The surface that the binder covered on its target, a response regulator receiver protein, lay mostly along one helix, with a neighboring loop and strand at its margin. It offered a patch of exposed aliphatic side chains bordered by acidic, amide and lysine residues. The binder was a helical miniprotein of 75 residues. All structures here were computed, and every statement about binding is a prediction drawn from a modeled interface rather than a measurement.

The target had this sequence: MNEPKILVVEDENIVALDIKNRLKKLGYSVPSIASTGEEAIRKAEITSADLVLMDIMLKGDVDGIEAAERIRELYDIPVIYLTAYADEKILERAKLTQPYGYISKPFKEKDLRTNIEMALHKHKMEMKYTEEKNK

The binder started from this sequence: SMTPAEKLLQKIDYALDVLAQVDDPEDIRIIYEYLLALYEKDKKRAKDEDDEELARVVEQLERKLEEIERDYLDQ

The predicted pose of the binder on its target:
Amino acid sequence: MNEPKILVVEDENIVALDIKNRLKKLGYSVPSIASTGEEAIRKAEITSADLVLMDIMLKGDVDGIEAAERIRELYDIPVIYLTAYADEKILERAKLTQPYGYISKPFKEKDLRTNIEMALHKHKMEMKYTEEKNK
Amino acid sequence: SMTPAEKLLQKIDYALDVLAQVDDPEDIRIIYEYLLALYEKDKKRAKDEDDEELARVVEQLERKLEEIERDYLDQ
């Protein structure tokens, strides 16, 4: 019925395709892929994404952490980071953005589903709380 | 640290694994173009550096590209 829309942000096309196909097998919609931070910000709005999977290590002027901050600030879309390696400095910087989760590469499809469902649920609950408090 | 040949093999193996998971012709073409770019780059590197191990892997990649062309693109 209402498949969650996941925006995949990854600058290596082969990795982005791998992730897209795994997500589709799990029952998610992947309406678009972004390969840069700037593209991710634009496509998050255009596709009305429910969640963003963001590679921390994007190349370019806007890296994955900056893009994630902007997407949350502008659109209130939950972001989960994808990382291939545990770089201490990068992980510390990412932690300050308070993402909805981290998934290490390589990953299993069950880990993708579990993390995505937890992030979507957490975000939905936070939205309900905010709505009730503003009444 | 991985040698150039080991790095190329790892990329080929990964791309072939993804290829086995897709059925969209556009996705197959993207995978083919990725492998072709690797081939052109490392064929030149193998020649320039006289790297026999890399050259052997480049030959394997060439055969895989021919298989993909035959099996998926020349339909």
């Amino acid at each position: 019925m209402n498949e969650p829309k996941i925006l995949v942000v990854e600058d290596e096309n082969i990795v982005a395709l791998d992730i897209k196909n795994r997500l589709k097998k799990l029952g998610y919609s992947v309406p678009s892929i972004a390969s840069t931070g700037e593209e991710a910000i634009r496509k998050a709005e255009i596709t009305s994404a429910d969640l963003v999977l963001m590679d921390i290590m994007l190349k370019g002027d806007v890296d994955g952490i900056e893009a994630a901050e902007r997407i949350r600030e502008l659109y209130d879309i939950p972001v989960i980071y994808l990382t291939a390696y545990a770089d201490e400095k990068i992980l510390e910087r990412a932690k300050l953005t308070q993402p909805y989760g981290y998934i290490s590469k390589p990953f299993k499809e069950k880990d993708l589903r579990t993390n995505i469902e937890m992030a979507l649920h957490k975000h939905k609950m936070e939205m309900k709380y905010t709505e009730e408090k503003n009444k | 640290s991985m040698t150039p040949a080991e790095k190329l093999l790892q990329k080929i193996d990964y791309a072939l694994d993804v290829l086995a998971q897709v059925d969209d012709p556009e996705d197959i073409r993207i995978i083919y173009e990725y492998l072709l770019a690797l081939y052109e780059k490392d064929k030149k590197r193998a020649k320039d550096e006289d790297d026999e191990e890399l050259a052997r892997v480049v030959e394997q990649l060439e055969r895989k590209l021919e298989e993909i062309e035959r099996d998926y693109l020349d339909q």

In the starting complex, the binder's first two helices and the loop between them lay against the target, covering its nonpolar I14, V15 and L17 and reaching its polar D18, K20, N21 and K25. Each mutant carried a single edit and was compared with the reference, the best design up to that point, which at first was the starting design.

The first mutant carried D27E, in the binder's second helix, where the aspartate had rested against target L17 and formed a salt bridge with target K20. By the model, it was about as likely to bind as the reference, which stayed in place. The glutamate preserved both interactions. Elsewhere, binder I30 came against target N13, while binder V18 lost touch with target I14. In this setting the extra methylene appeared to be tolerated, perhaps because the carboxylate could still meet the lysine.

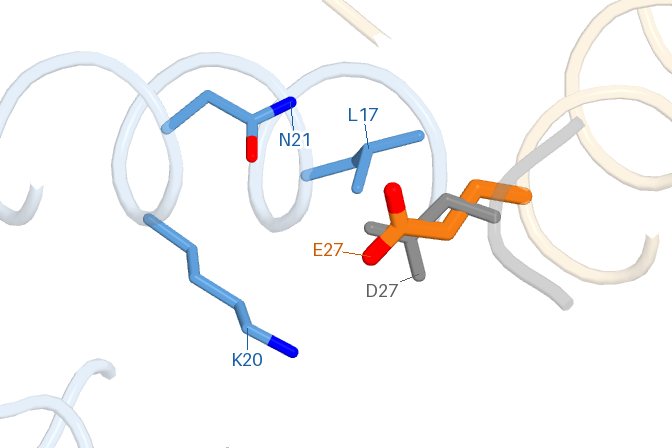
The D27E edit beside target L17, K20 and N21, with the old side chain in gray, the new one in orange and the target's residues in blue. These views use one predicted model apiece and draw its polar contacts as dashes; the text goes by what most predictions agree on, which may be fewer bonds.

The edit Y14I replaced a tyrosine in the binder's first helix that had lain across target I14, V15 and D18 and made a hydrogen bond to D18. The model judged this mutant less likely to bind, and it was set aside. The isoleucine only grazed target I14, and the hydrogen bond was gone. Here too, binder I30 gained target N13 as binder V18 left target I14. A short, branched hydrocarbon probably could not replace a residue that supplied both a broad ring and a polar tip.

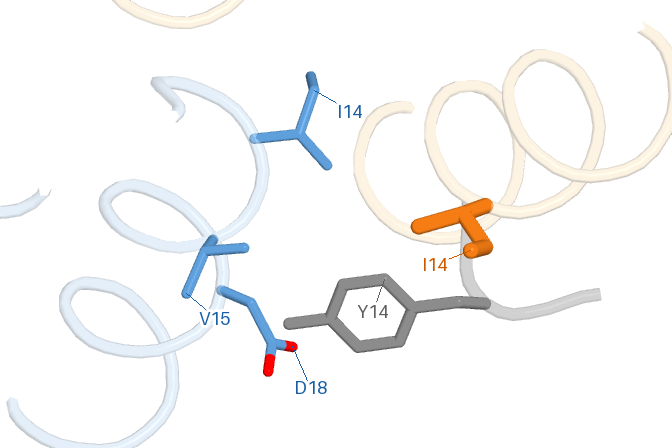
The Y14I edit, shown with target I14, V15 and D18.

With D27Y, an aromatic ring took the place of the binder aspartate that sat on target L17 and paired with target K20. The mutant was far less likely to bind, by the model, and was dropped. No reliable placement emerged for the tyrosine, so its contacts could not be described. Loss of the negative charge and the added bulk were both plausible causes, and this edit could not separate them.

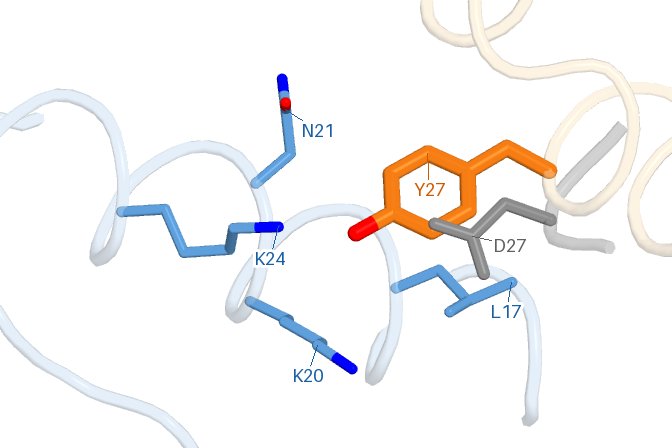
The D27Y edit near target L17, K20, N21 and K24.

The edit I31A shortened a side chain in the binder's second helix that had been in close contact with target I14 and L17. By the model, this mutant was far more likely to bind, and it became the reference. The alanine itself scarcely reached either residue, but new interactions appeared elsewhere. The backbone of binder V18 formed a hydrogen bond with target N21, binder Q21 settled against that same asparagine, and binder D23 made a salt bridge with target K24. The isoleucine had probably been propping the two proteins apart, so that trimming it let the binder seat more closely along the helix. A hydrophobic contact that looks useful in isolation can cost more than it contributes.

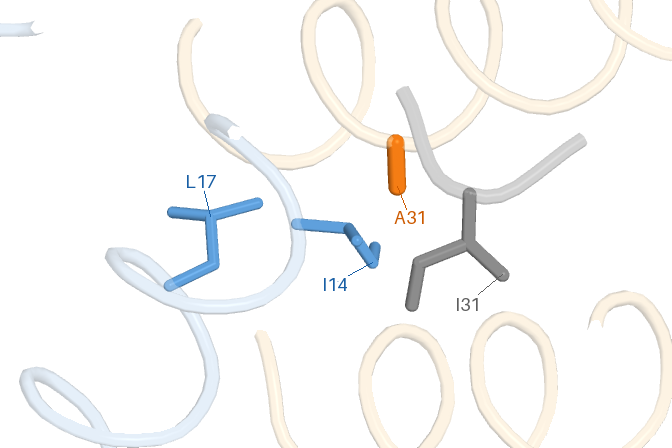
The I31A edit opposite target I14 and L17.

The next mutant added V22Y to the new reference, at a position in the binder's loop where the valine now only brushed target N21. Its modeled likelihood of binding fell sharply, and the valine was retained. The tyrosine could not be placed with confidence, leaving no contacts to explain the result. One possibility was that the loop lay too close to the target to accommodate a ring.

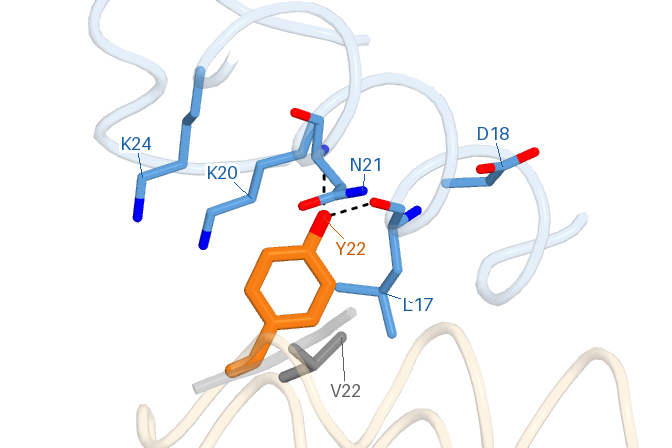
The V22Y edit, with target L17, D18, K20, N21 and K24.

Farther along the binder's loop, D24W replaced an aspartate that had made only glancing contact with target K20. The model rated the mutant much less likely to bind than the reference, and the edit was discarded. The tryptophan did little more than skim target K24. Such slight contacts explained little, although the edit had removed a negative charge near the target's lysines and given a large ring almost nothing to lie against.

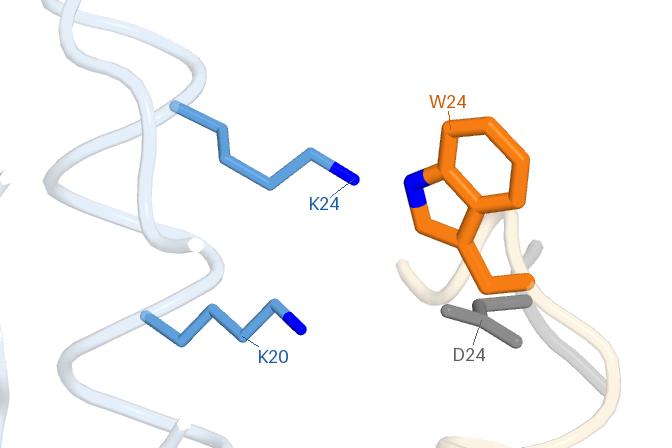
The D24W edit next to target K20 and K24.

The edit D27E was then made again, this time in the binder carrying A31, where D27 pressed against both target L17 and K20 and held its salt bridge to the lysine. This mutant was far less likely to bind, by the model, and the aspartate stayed. The glutamate kept the salt bridge and the contact with L17 but no longer lay against K20. Binder A15 also parted from target I14, the backbone hydrogen bond from binder V18 to target N21 disappeared, and binder D23 lost target K24. The closer seating inferred for I31A seemed to leave no room for a longer side chain. An edit that had been neutral in one background was thus costly in another.

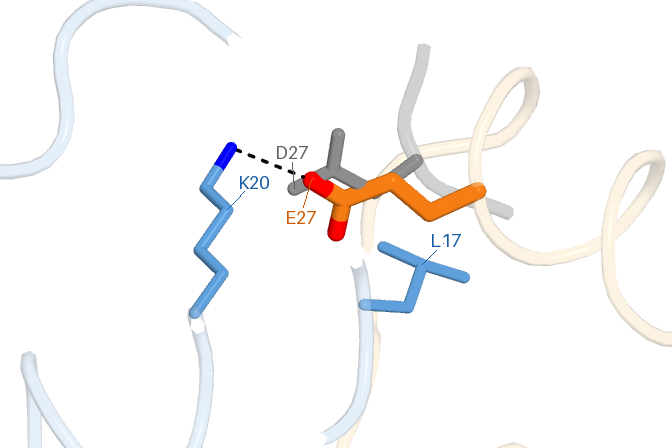
The D27E edit in the binder carrying A31, with target L17 and K20.

In the binder's first helix, A15L enlarged an alanine that had rested on target I14. According to the model, binding became much less likely, and the reference was unchanged. The leucine still lay on target I14, and binder Y34 even gained a hydrogen bond to target E12. The contacts therefore did not account for the decline. Crowding around the target's isoleucine was possible, but remained a conjecture.

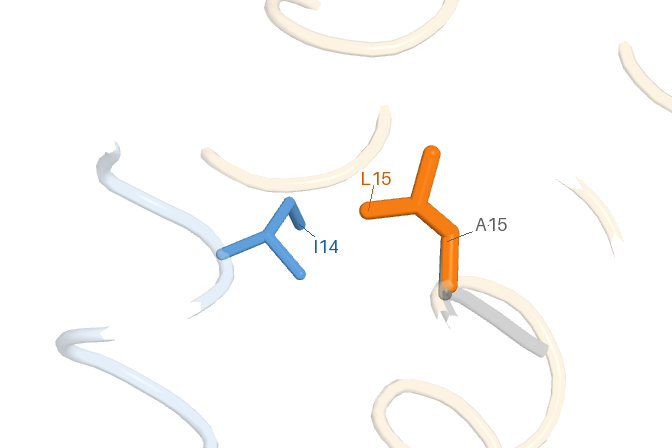
The A15L edit beside target I14.

The edit E69R reversed a charge in the binder's third helix, at a glutamate with no persistent contact with the target. The model found the mutant neither more nor less likely to bind, and it was not carried forward. The arginine likewise stayed clear of the target, which suggested that the charge at this position mattered little to recognition.

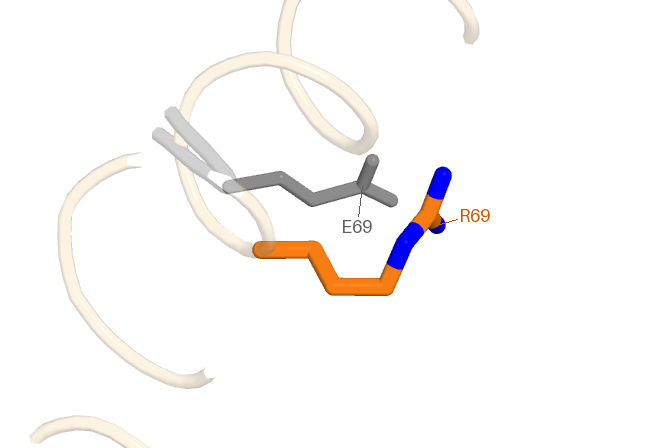
The E69R edit, with no target residue close enough to be drawn.

With D27N, an amide replaced the binder carboxylate whose side chain lay against target L17 and K20 and formed the salt bridge to K20. By the model, the mutant was far less likely to bind, so the reference stood. The asparagine touched only L17. As with the glutamate in this background, binder A15 lost target I14, the V18 backbone lost target N21, and binder D23 lost target K24. Because asparagine is nearly the same size as aspartate, the missing charge was the likely cause. Taken together, the variants suggested that position 27 needed an acid and, once A31 was present, a short one.

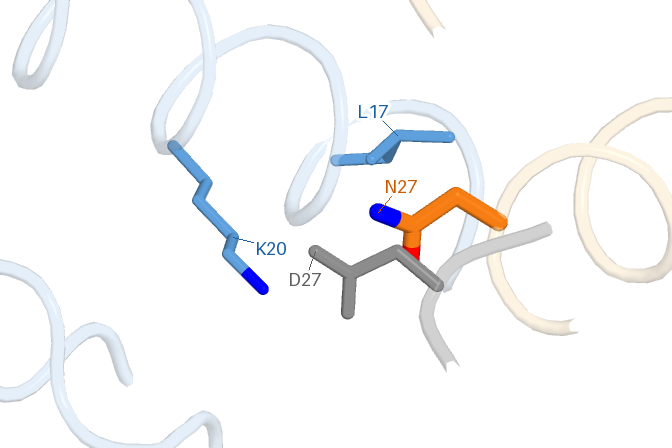
The D27N edit, shown with target L17 and K20.

The edit V18F fell at the center of the interface, where the binder's valine nestled among target I14, L17 and D18 and its backbone made a hydrogen bond to target N21. The predicted chance of binding dropped steeply, and the mutant was rejected. The model gave no dependable position for the phenylalanine. A ring was probably too large for a space already enclosed by the target's side chains, though there were no contacts to confirm this.

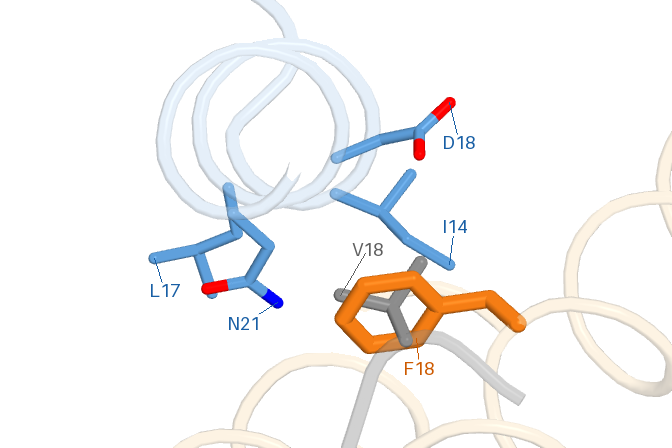
The V18F edit among target I14, L17, D18 and N21.

The edit A31V put a branched side chain back at the binder position where alanine barely met target I14 and L17. This mutant was less likely to bind, by the model, and alanine was kept. The valine made firm contact with target I14, but binder A15 no longer did. The hydrogen bond from the binder's V18 backbone to target N21 and the salt bridge from binder D23 to target K24 were also lost. Both had been absent with isoleucine at position 31 as well, which supported the inference that bulk here held the binder away from its better seating.

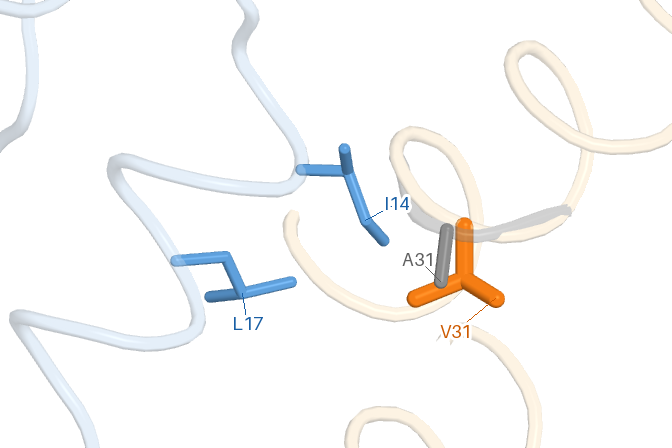
The A31V edit facing target I14 and L17.

One turn farther along the binder's second helix, Y34W replaced a tyrosine that had lain against target I14. The model found the mutant more likely to bind, and it took over as the reference. The tryptophan kept the contact with I14 and added a hydrogen bond to target E12, in the adjoining loop. An indole offers both a wide nonpolar face and an NH donor, a combination that probably suited this boundary between aliphatic and acidic surface. A bond to E12 was no guarantee by itself, however, since one had also appeared in the A15L mutant.

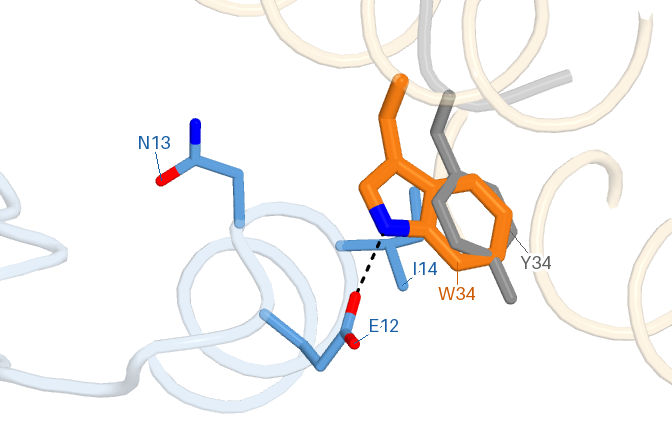
The Y34W edit with target E12, N13 and I14.

The edit D48E lengthened an aspartate near the far end of the binder's second helix, where it had made no lasting contact with the target. The likelihood of binding was essentially unchanged in the model, and the design with A31 and W34 remained the reference. The glutamate also found no partner on the target, as might be expected of a conservative change away from the interface.

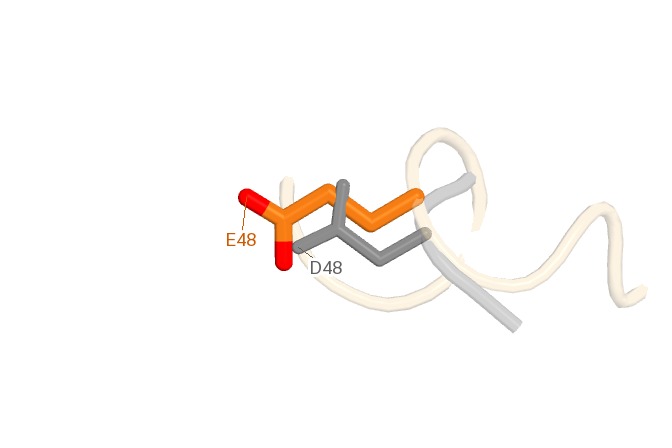
The D48E edit, which had no target residue near enough to be shown.

With V18L, a longer aliphatic side chain replaced the binder valine that touched target I14, L17 and D18 and bonded through its backbone to target N21. By the model, this mutant was much less likely to bind, and it was not kept. The leucine still met I14 and D18 but lost L17 and the backbone hydrogen bond. Binder Q21 traded its packing against target N21 for a hydrogen bond to it, while binder A15 and D23 lost their respective partners, target I14 and K24. Together with the phenylalanine result, this suggested a snug site in which even one extra carbon could shift the binder.

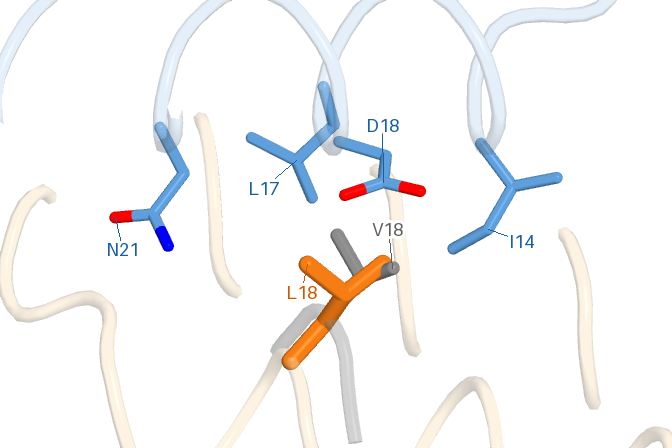
The V18L edit, with target I14, L17, D18 and N21.

The edit Y14R replaced the binder tyrosine that, in this reference, lay on target I14 and D18 and made a hydrogen bond to D18. The mutant came out far less likely to bind in the model, and the tyrosine was retained. Although arginine can in principle pair with aspartate, it only grazed target D18, with no salt bridge and no contact with target I14. Neither the nonpolar isoleucine nor the flexible, charged arginine had reproduced the tyrosine's role, which probably depended on a rigid ring that covered the target while positioning a hydroxyl.

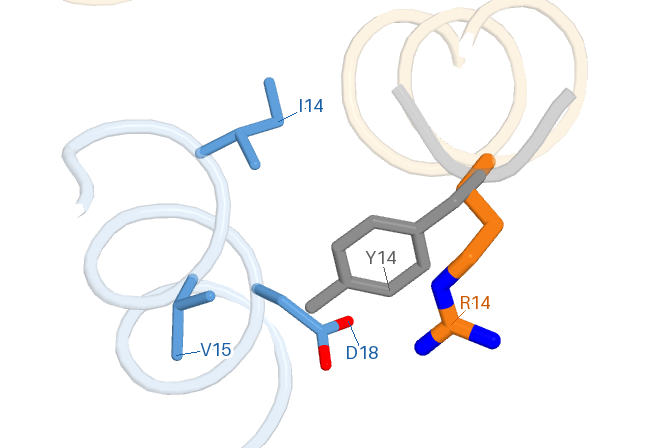
The Y14R edit beside target I14, V15 and D18.

The best design overall carried I31A and Y34W. By the model, it was far more likely to bind than the starting design, and its interface was predicted with confidence.

Its sequence was: SMTPAEKLLQKIDYALDVLAQVDDPEDIRIAYEWLLALYEKDKKRAKDEDDEELARVVEQLERKLEEIERDYLDQ

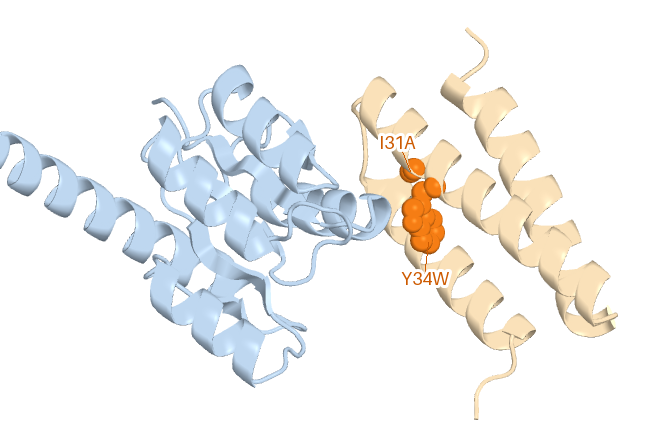
The whole final complex, with the target in pale blue, the binder in pale orange and the side chains that differ from the start as orange spheres.

The predictions favored a binder that fitted closely around the target's I14 and L17, with compact side chains at the center and aromatic ones at the flanks. On the binder, that meant alanine at 15 and 31 and valine at 18, together with tyrosine at 14 to reach target D18 and tryptophan at 34 to reach target E12, both rings also resting on target I14. Position 27 called for aspartate, short and negatively charged, against target K20. The favored interface was completed by binder D23 pairing with target K24, binder Q21 meeting target N21 and K25, and binder I30 covering target N13, L17 and I33, although these positions were never varied.

The changes to avoid, by the model, were added bulk at binder positions 15, 18 and 31, large rings at loop positions 22 and 24, loss of the tyrosine at 14, and a neutral or lengthened side chain at 27. Edits away from the interface made little difference. Above all, the predictions favored side chains small enough at the center to let the surrounding polar groups reach their partners.